# Mutating a minibinder against an FAD-binding domain protein

The binder covers a broad, arginine-rich surface of helices, strands and loops, dotted with aromatic rings and prolines. The target is an FAD-binding PCMH-type domain-containing protein from Streptomycetaceae.

Target sequence: MTAPVQTLRLADAREAADLAAFLGRLIHYDRAAAVRLQAGGGALAVFGRPPSFEVLAIRTARLAEPVELDVTVSAGELLESVEGSTLAVPPAVTGPPWAGVLPPRRGWRELPGLPAADRLRGAVAAAVAEFRARDEALPAGRRTRAERDRIGREIWSRPLGDTGLPLRAVHAAWSLGFLRPTPDDAPGPALLAAGGWLRLRTPFGSVAVRGAGLGGLNVTPV

Starting binder, 87 residues: MVEYFEEYDDDELFRYLFALVPVMSIEEARKYYKKLYEEAEGELRERLERFWERYKDFVKEFEEEMKNPDPEAYERYKRGENLDYLE

This is the structural model for those sequences.
Amino acid sequence: MTAPVQTLRLADAREAADLAAFLGRLIHYDRAAAVRLQAGGGALAVFGRPPSFEVLAIRTARLAEPVELDVTVSAGELLESVEGSTLAVPPAVTGPPWAGVLPPRRGWRELPGLPAADRLRGAVAAAVAEFRARDEALPAGRRTRAERDRIGREIWSRPLGDTGLPLRAVHAAWSLGFLRPTPDDAPGPALLAAGGWLRLRTPFGSVAVRGAGLGGLNVTPV
Amino acid sequence: MVEYFEEYDDDELFRYLFALVPVMSIEEARKYYKKLYEEAEGELRERLERFWERYKDFVKEFEEEMKNPDPEAYERYKRGENLDYLE
């Protein structure tokens, strides 16, 4: 099939614009990005994996009518299909391995201890500054890609405060624009847990990680 | 300093730079780019120029988003929590 036959109507054009912005953000990190689309009832979830962070990025959108859908598609083709409040589902593609390992739909429980968004942004800024300082301080004989990677893995695997959430998840949320300011009376970010997953949920999207060992080769707790 | 980047292909270089730049202000990003550019020679300098031209406007737009609240996001967030696929 060279063209999809299914069209999705989102609840309004702003839902579509926000989803388009999310897709564009993923494409900045991976021009060949694939996304997994899941829909059940009145909500669509779009899953991506920005390559630098070893997390899942999740954006949900309200549908104008109930739909059942579970496919993996090109993010670029999906983005190009957005018109007003509608989008067309592109042809399915062979998904990357991460697309077969998704967090559960239900059972999310909020955990305590998550700082406010401005503190989250501060933690990321401090970690980036530390990475740059340690990289710049490496002696000439140790200025290698392997040493730089080791420094990064050590920093980004640290838990945020008393939570189990690794800093790389906060870094990804910041980098995807999920830590934007909201009105003073709006709910802030929340930390959720389900089925061995942690999820940082914000008004602009979520980032999810498995506890230790997402993908089996994640060096972040190690 | 920039010697590491000789080991990176273009996709790796882009992802490395793009992971750092969104957490900086546009002024900080420009200073960081200029430092790398001045240390780079030959082909690496041209690669850095290409990446900076592509993402200059992205960095500015990203910074503006991060400074400006979006009151409609609050209302959508409340609606999404009640209708979120992951609920």

All structures and binding effects here are computed estimates, which experiments would have to confirm. Every mutation is in the binder, and each trial builds on the running best, initially the starting design.

## L20->W/K67->Q/E81->Q

Is it correct that L20->W/K67->Q/E81->Q outperforms the running best?

Result: Incorrect; predicted binding is on par. L20, in helix 2, only grazes target V128, whereas tryptophan reaches target W156 and H171. Both glutamines contribute little contact. A backbone hydrogen bond from binder A19 to target H171 disappears, perhaps offsetting the gain.

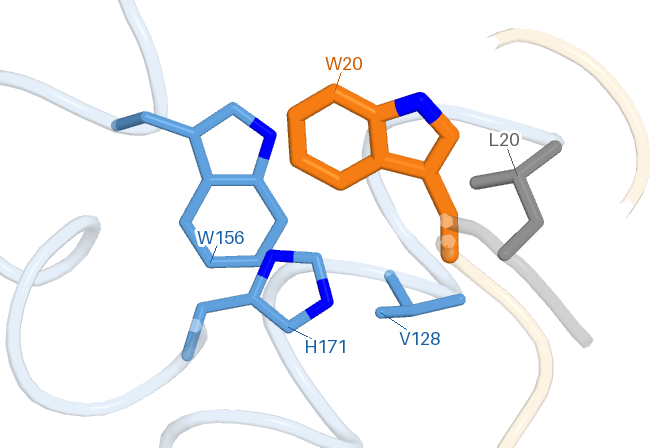
L20->W near target V128, W156 and H171, with the old side chain gray, the new one orange and target residues blue. The close-ups each come from a single predicted structure, whose polar contacts are dashed; the text goes by what most predictions agree on, which may be fewer bonds.

## F5->Y/E65->G/Y74->F

True or false: F5->Y/E65->G/Y74->F would favor binding.

Result: False; it is predicted to disfavor binding. Glycine removes the salt bridge from E65 to target R25 and may loosen helix 4, although binder E61 picks up that arginine. F74 shifts along the target's proline-rich loop toward F204, while position 5 stays peripheral.

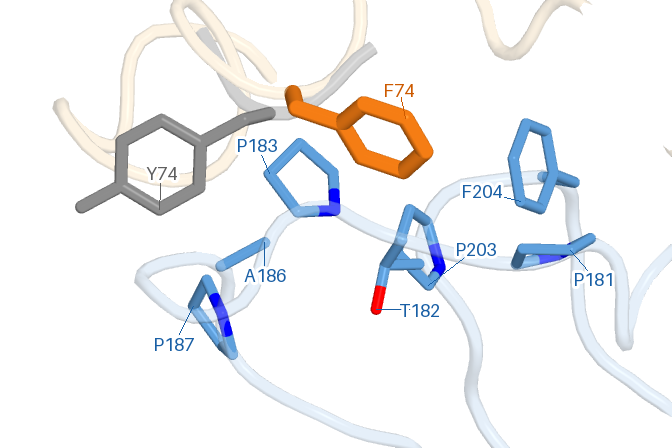
Y74->F near target P183, A186, P203 and F204.

## Y85->F

What happens to binding with Y85->F?

Result: It is predicted to improve, and this variant becomes the running best. The ring, in the binder's tail, keeps target A45 and R105 and adds F47, I58 and T60. Shedding the hydroxyl probably suits this largely nonpolar patch.

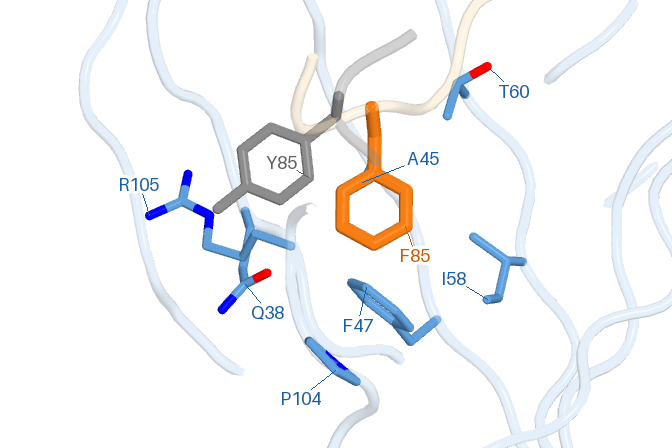
Y85->F among target A45, F47, I58, T60 and R105.

## E12->W/Y77->L

Is it correct that E12->W/Y77->L outperforms the running best?

Result: Incorrect; it underperforms in the prediction. Tryptophan forfeits the salt bridge from E12 to target R145. In helix 5, Y77 spans target P187, R201, T202 and P203, but the smaller leucine retains only P203. Either loss could be responsible.

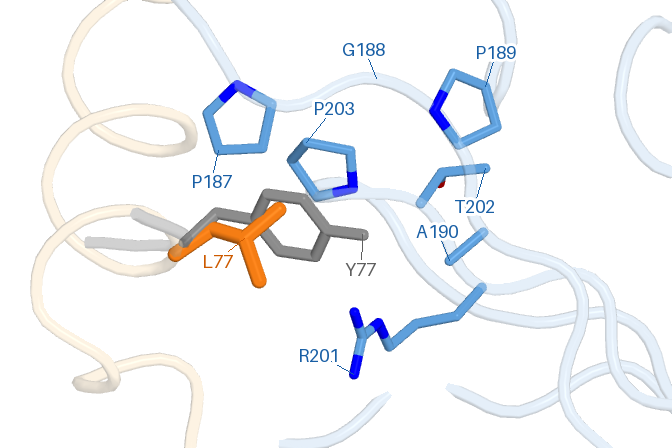
Y77->L near target P187, R201, T202 and P203.

## E65->D/K78->P

True or false: E65->D/K78->P would favor binding.

Result: False; predicted binding is far worse. Aspartate preserves the salt bridges to target R25 and R180. Proline loses K78's salt bridge to target D185 and its contact with P187, and the binder shifts position. Proline may distort helix 5, though neither mutation is tested alone.

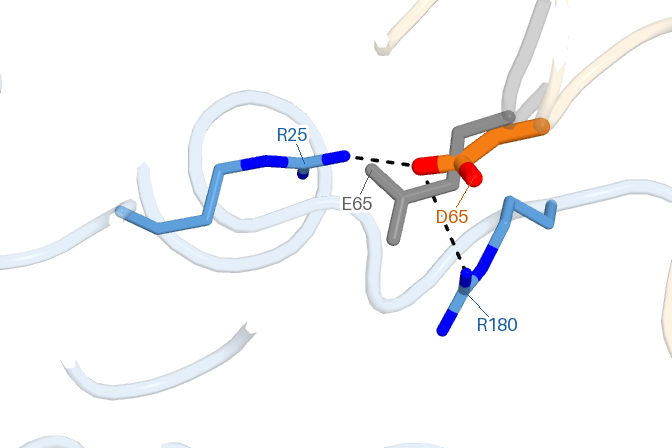
E65->D beside target R25 and R180.

## L86->Y

What happens to binding with L86->Y?

Result: It is predicted to weaken. Like leucine, tyrosine rests against target R105, and it adds F47, P104 and a backbone hydrogen bond to W108. However, binder M66, P69 and D70 each lose a contact, so accommodating the ring may disturb the fit elsewhere.

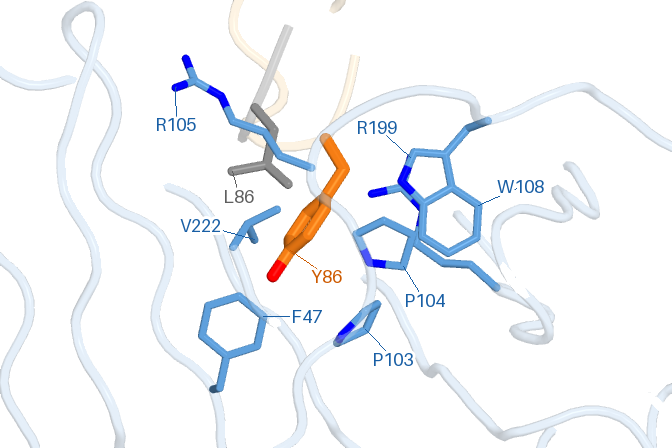
L86->Y near target F47, P104, R105 and W108.

## F58->M/E72->A

Is it correct that F58->M/E72->A outperforms the running best?

Result: Incorrect; it is expected to underperform. F58, in helix 4, lies against target R25, H28 and Y29, while flexible methionine keeps only H28. Alanine also gives up E72's salt bridge to target R14, so both shape and charge may matter.

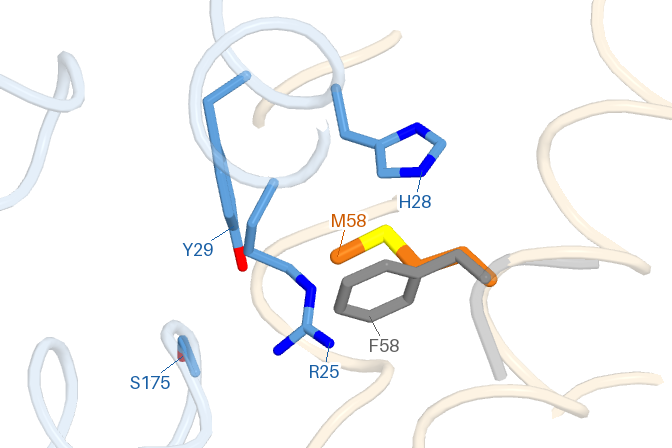
F58->M beside target R25, H28 and Y29.

## R15->E/Y32->L/Y74->E

True or false: R15->E/Y32->L/Y74->E would favor binding.

Result: False; modelled binding declines. Position 15 moves from target P51 to S52, and leucine loses Y32's contact with target R132. E74 abandons tyrosine's hydrogen bonds to the backbone of target R180 and P181 and sits near target D185, where repulsion is plausible.

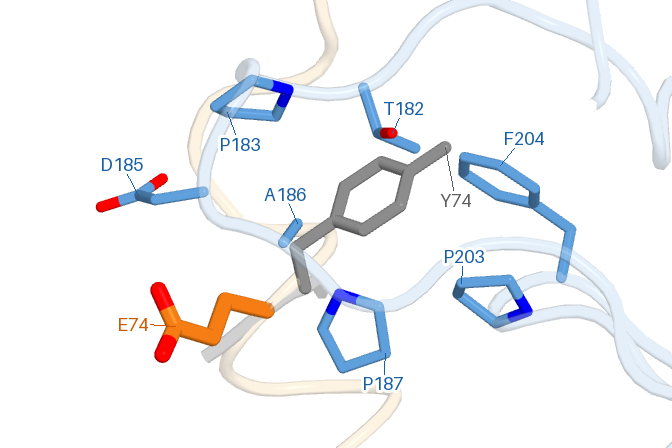
Y74->E near target P183, D185, A186 and P187.

## E81->D/F85->L

What happens to binding with E81->D/F85->L?

Result: Nothing really; the prediction is roughly unchanged. D81 loses a backbone hydrogen bond to target R62, and L85 withdraws from the patch phenylalanine covers. New hydrogen bonds from binder Y16 and F18 may compensate, but the contacts do not clearly explain the tie.

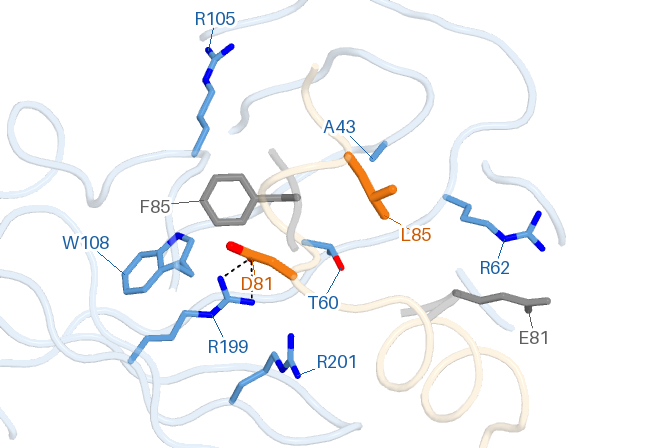
F85->L and E81->D near target A43, T60, R62 and R105.

## F62->M/E65->P/E81->I

Is it correct that F62->M/E65->P/E81->I outperforms the running best?

Result: Incorrect; predicted binding is weaker. Methionine loses F62's contacts with target W174 and S175. Proline removes E65's salt bridges to target R25 and R180 and may strain helix 4. Position 81 merely switches its backbone hydrogen bond from target R62 to T60.

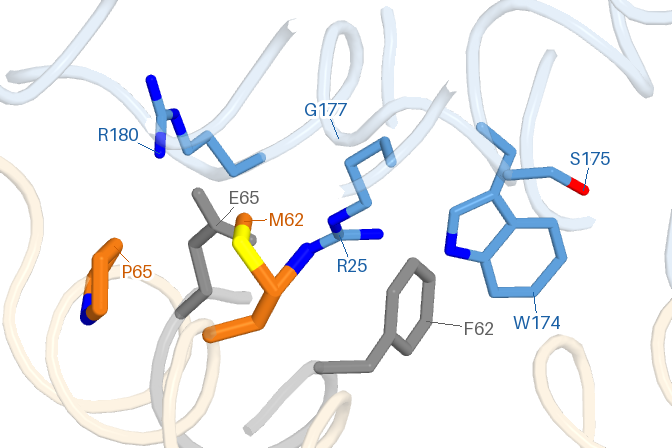
F62->M and E65->P near target R25, W174, S175 and R180.

## R54->Q/N68->Y/D84->S

True or false: R54->Q/N68->Y/D84->S would favor binding.

Result: False; it is computed to disfavor binding. Positions 54 and 68 have little target contact before or after. The likeliest cost is in the tail, where neutral serine cannot replace D84's salt bridges to target R199 and R201.

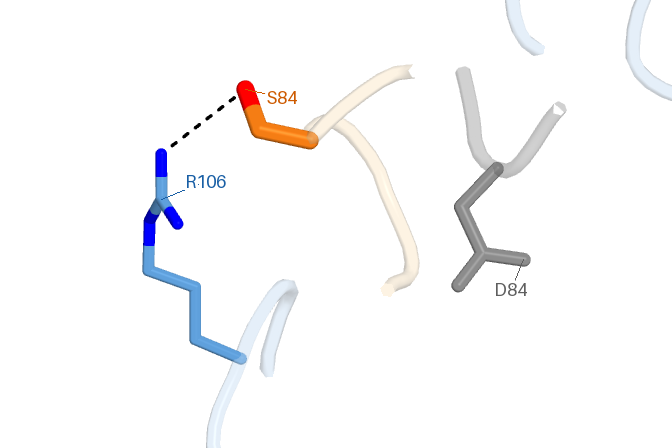
D84->S near target R106, with the old binder laid onto the new pose.

## E65->Y

What happens to binding with E65->Y?

Result: It gets weaker in the model. Tyrosine lies against target R25, G177 and R180 but cannot form glutamate's salt bridges, and neighboring binder M66 loses contacts. This single mutation suggests that an acid suits these arginines better than a ring does.

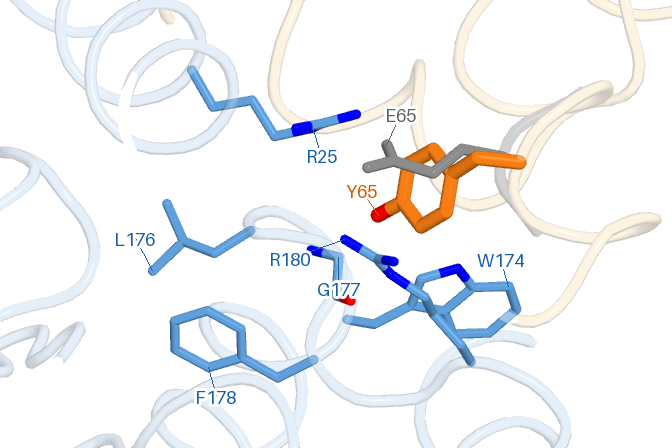
E65->Y near target R25, G177 and R180.

## F14->Y

Is it correct that F14->Y outperforms the running best?

Result: Incorrect; predicted performance is on par. The helix 2 ring moves from target Y29 to H28 and gains a hydrogen bond there. That bond may do little more than replace one with water.

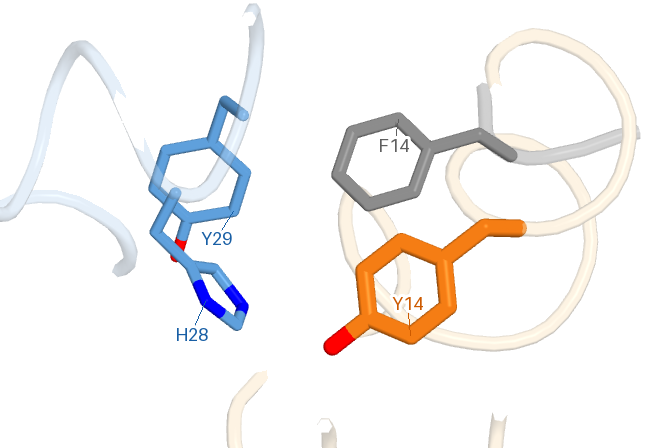
F14->Y beside target H28 and Y29.

## A19->K/L83->P

True or false: A19->K/L83->P would favor binding.

Result: True, as predicted, and both mutations join the running best. K19 keeps alanine's backbone hydrogen bond to target H171, reaches S52 and F53, and hydrogen-bonds to the S52 backbone. Where L83 only brushes target T60, proline settles against A43, T60, A61 and R62, with a backbone hydrogen bond to T60. Its rigidity may steady this loop, but either mutation could supply the gain.

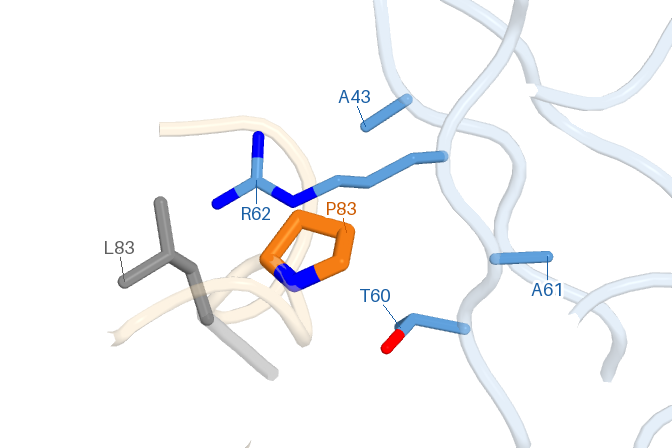
L83->P against target A43, T60, A61 and R62.

## F14->N/F18->L/F62->H

What happens to binding with F14->N/F18->L/F62->H?

Result: Predicted binding improves, and all three carry forward in the running best. Position 14 now has no stable target contact with either side chain, and L18 keeps target Y29 while releasing H28. Histidine preserves most of F62's contacts and adds hydrogen bonds to target R25 and the W174 backbone. A polar ring plausibly suits this site, though its effect is not isolated.

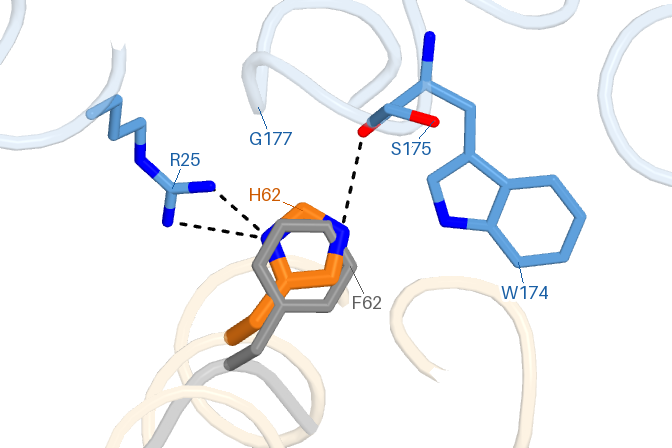
F62->H among target R25, W174, S175 and G177.

## E87->L

Is it correct that E87->L outperforms the running best?

Result: Incorrect; the two are predicted to be on par. The terminal glutamate only skims target R105 and R106. Leucine leans on R105 while binder L86 loses that contact, apparently an even exchange.

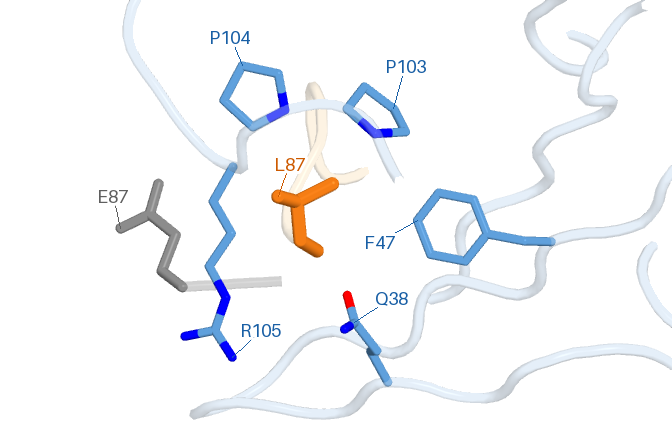
E87->L near target R105, with the old binder laid onto the new pose.

## Y4->W/E75->Y

True or false: Y4->W/E75->Y would favor binding.

Result: False; binding is expected to suffer. In helix 1, tryptophan still touches target R143 and R148 but loses Y4's hydrogen bonds to D135 and R148. Y75 removes a negative charge near target D185 without making stable contact. The lost hydrogen bonds may outweigh that relief.

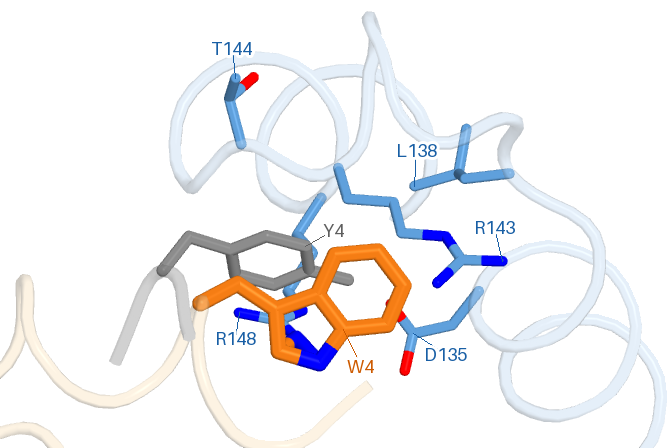
Y4->W near target D135, R143 and R148.

## The overall best design

The best design carries F14->N/F18->L/A19->K/F62->H/L83->P/Y85->F. It is predicted to bind far better than the start, with a confidently modelled interface.

Final sequence: MVEYFEEYDDDELNRYLLKLVPVMSIEEARKYYKKLYEEAEGELRERLERFWERYKDFVKEHEEEMKNPDPEAYERYKRGENPDFLE

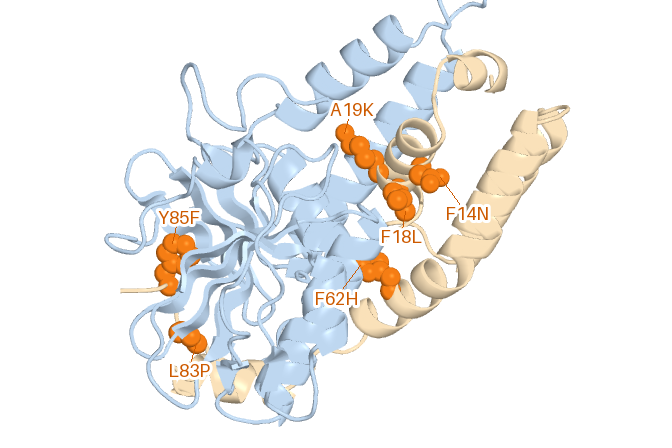
The final complex, with the target pale blue, the binder pale orange and side chains that differ from the start as orange spheres.

## What this target wants

The predictions favor acids facing the target's arginines, most directly binder E65 at target R25 and R180. Combined mutations also point to binder E12, E72 and D84, which pair with target R145, R14 and R199/R201, respectively.

They favor rings at binder positions 4, 58, 62, 74 and 77, with hydrogen-bonding groups on Y4, H62, Y74 and Y77, although this evidence also comes from combinations. Binder K19 reaching target S52 and F53 is favored together with P83 against the strand around target T60. At binder position 85, phenylalanine beats tyrosine, and leucine is tolerated alongside D81.

Variants with proline inside helix 4 or 5, an acid at binder position 74, or tyrosine at 65 or 86 are all predicted to bind less well. Extra local contacts alone are a poor guide, since they can come with losses elsewhere.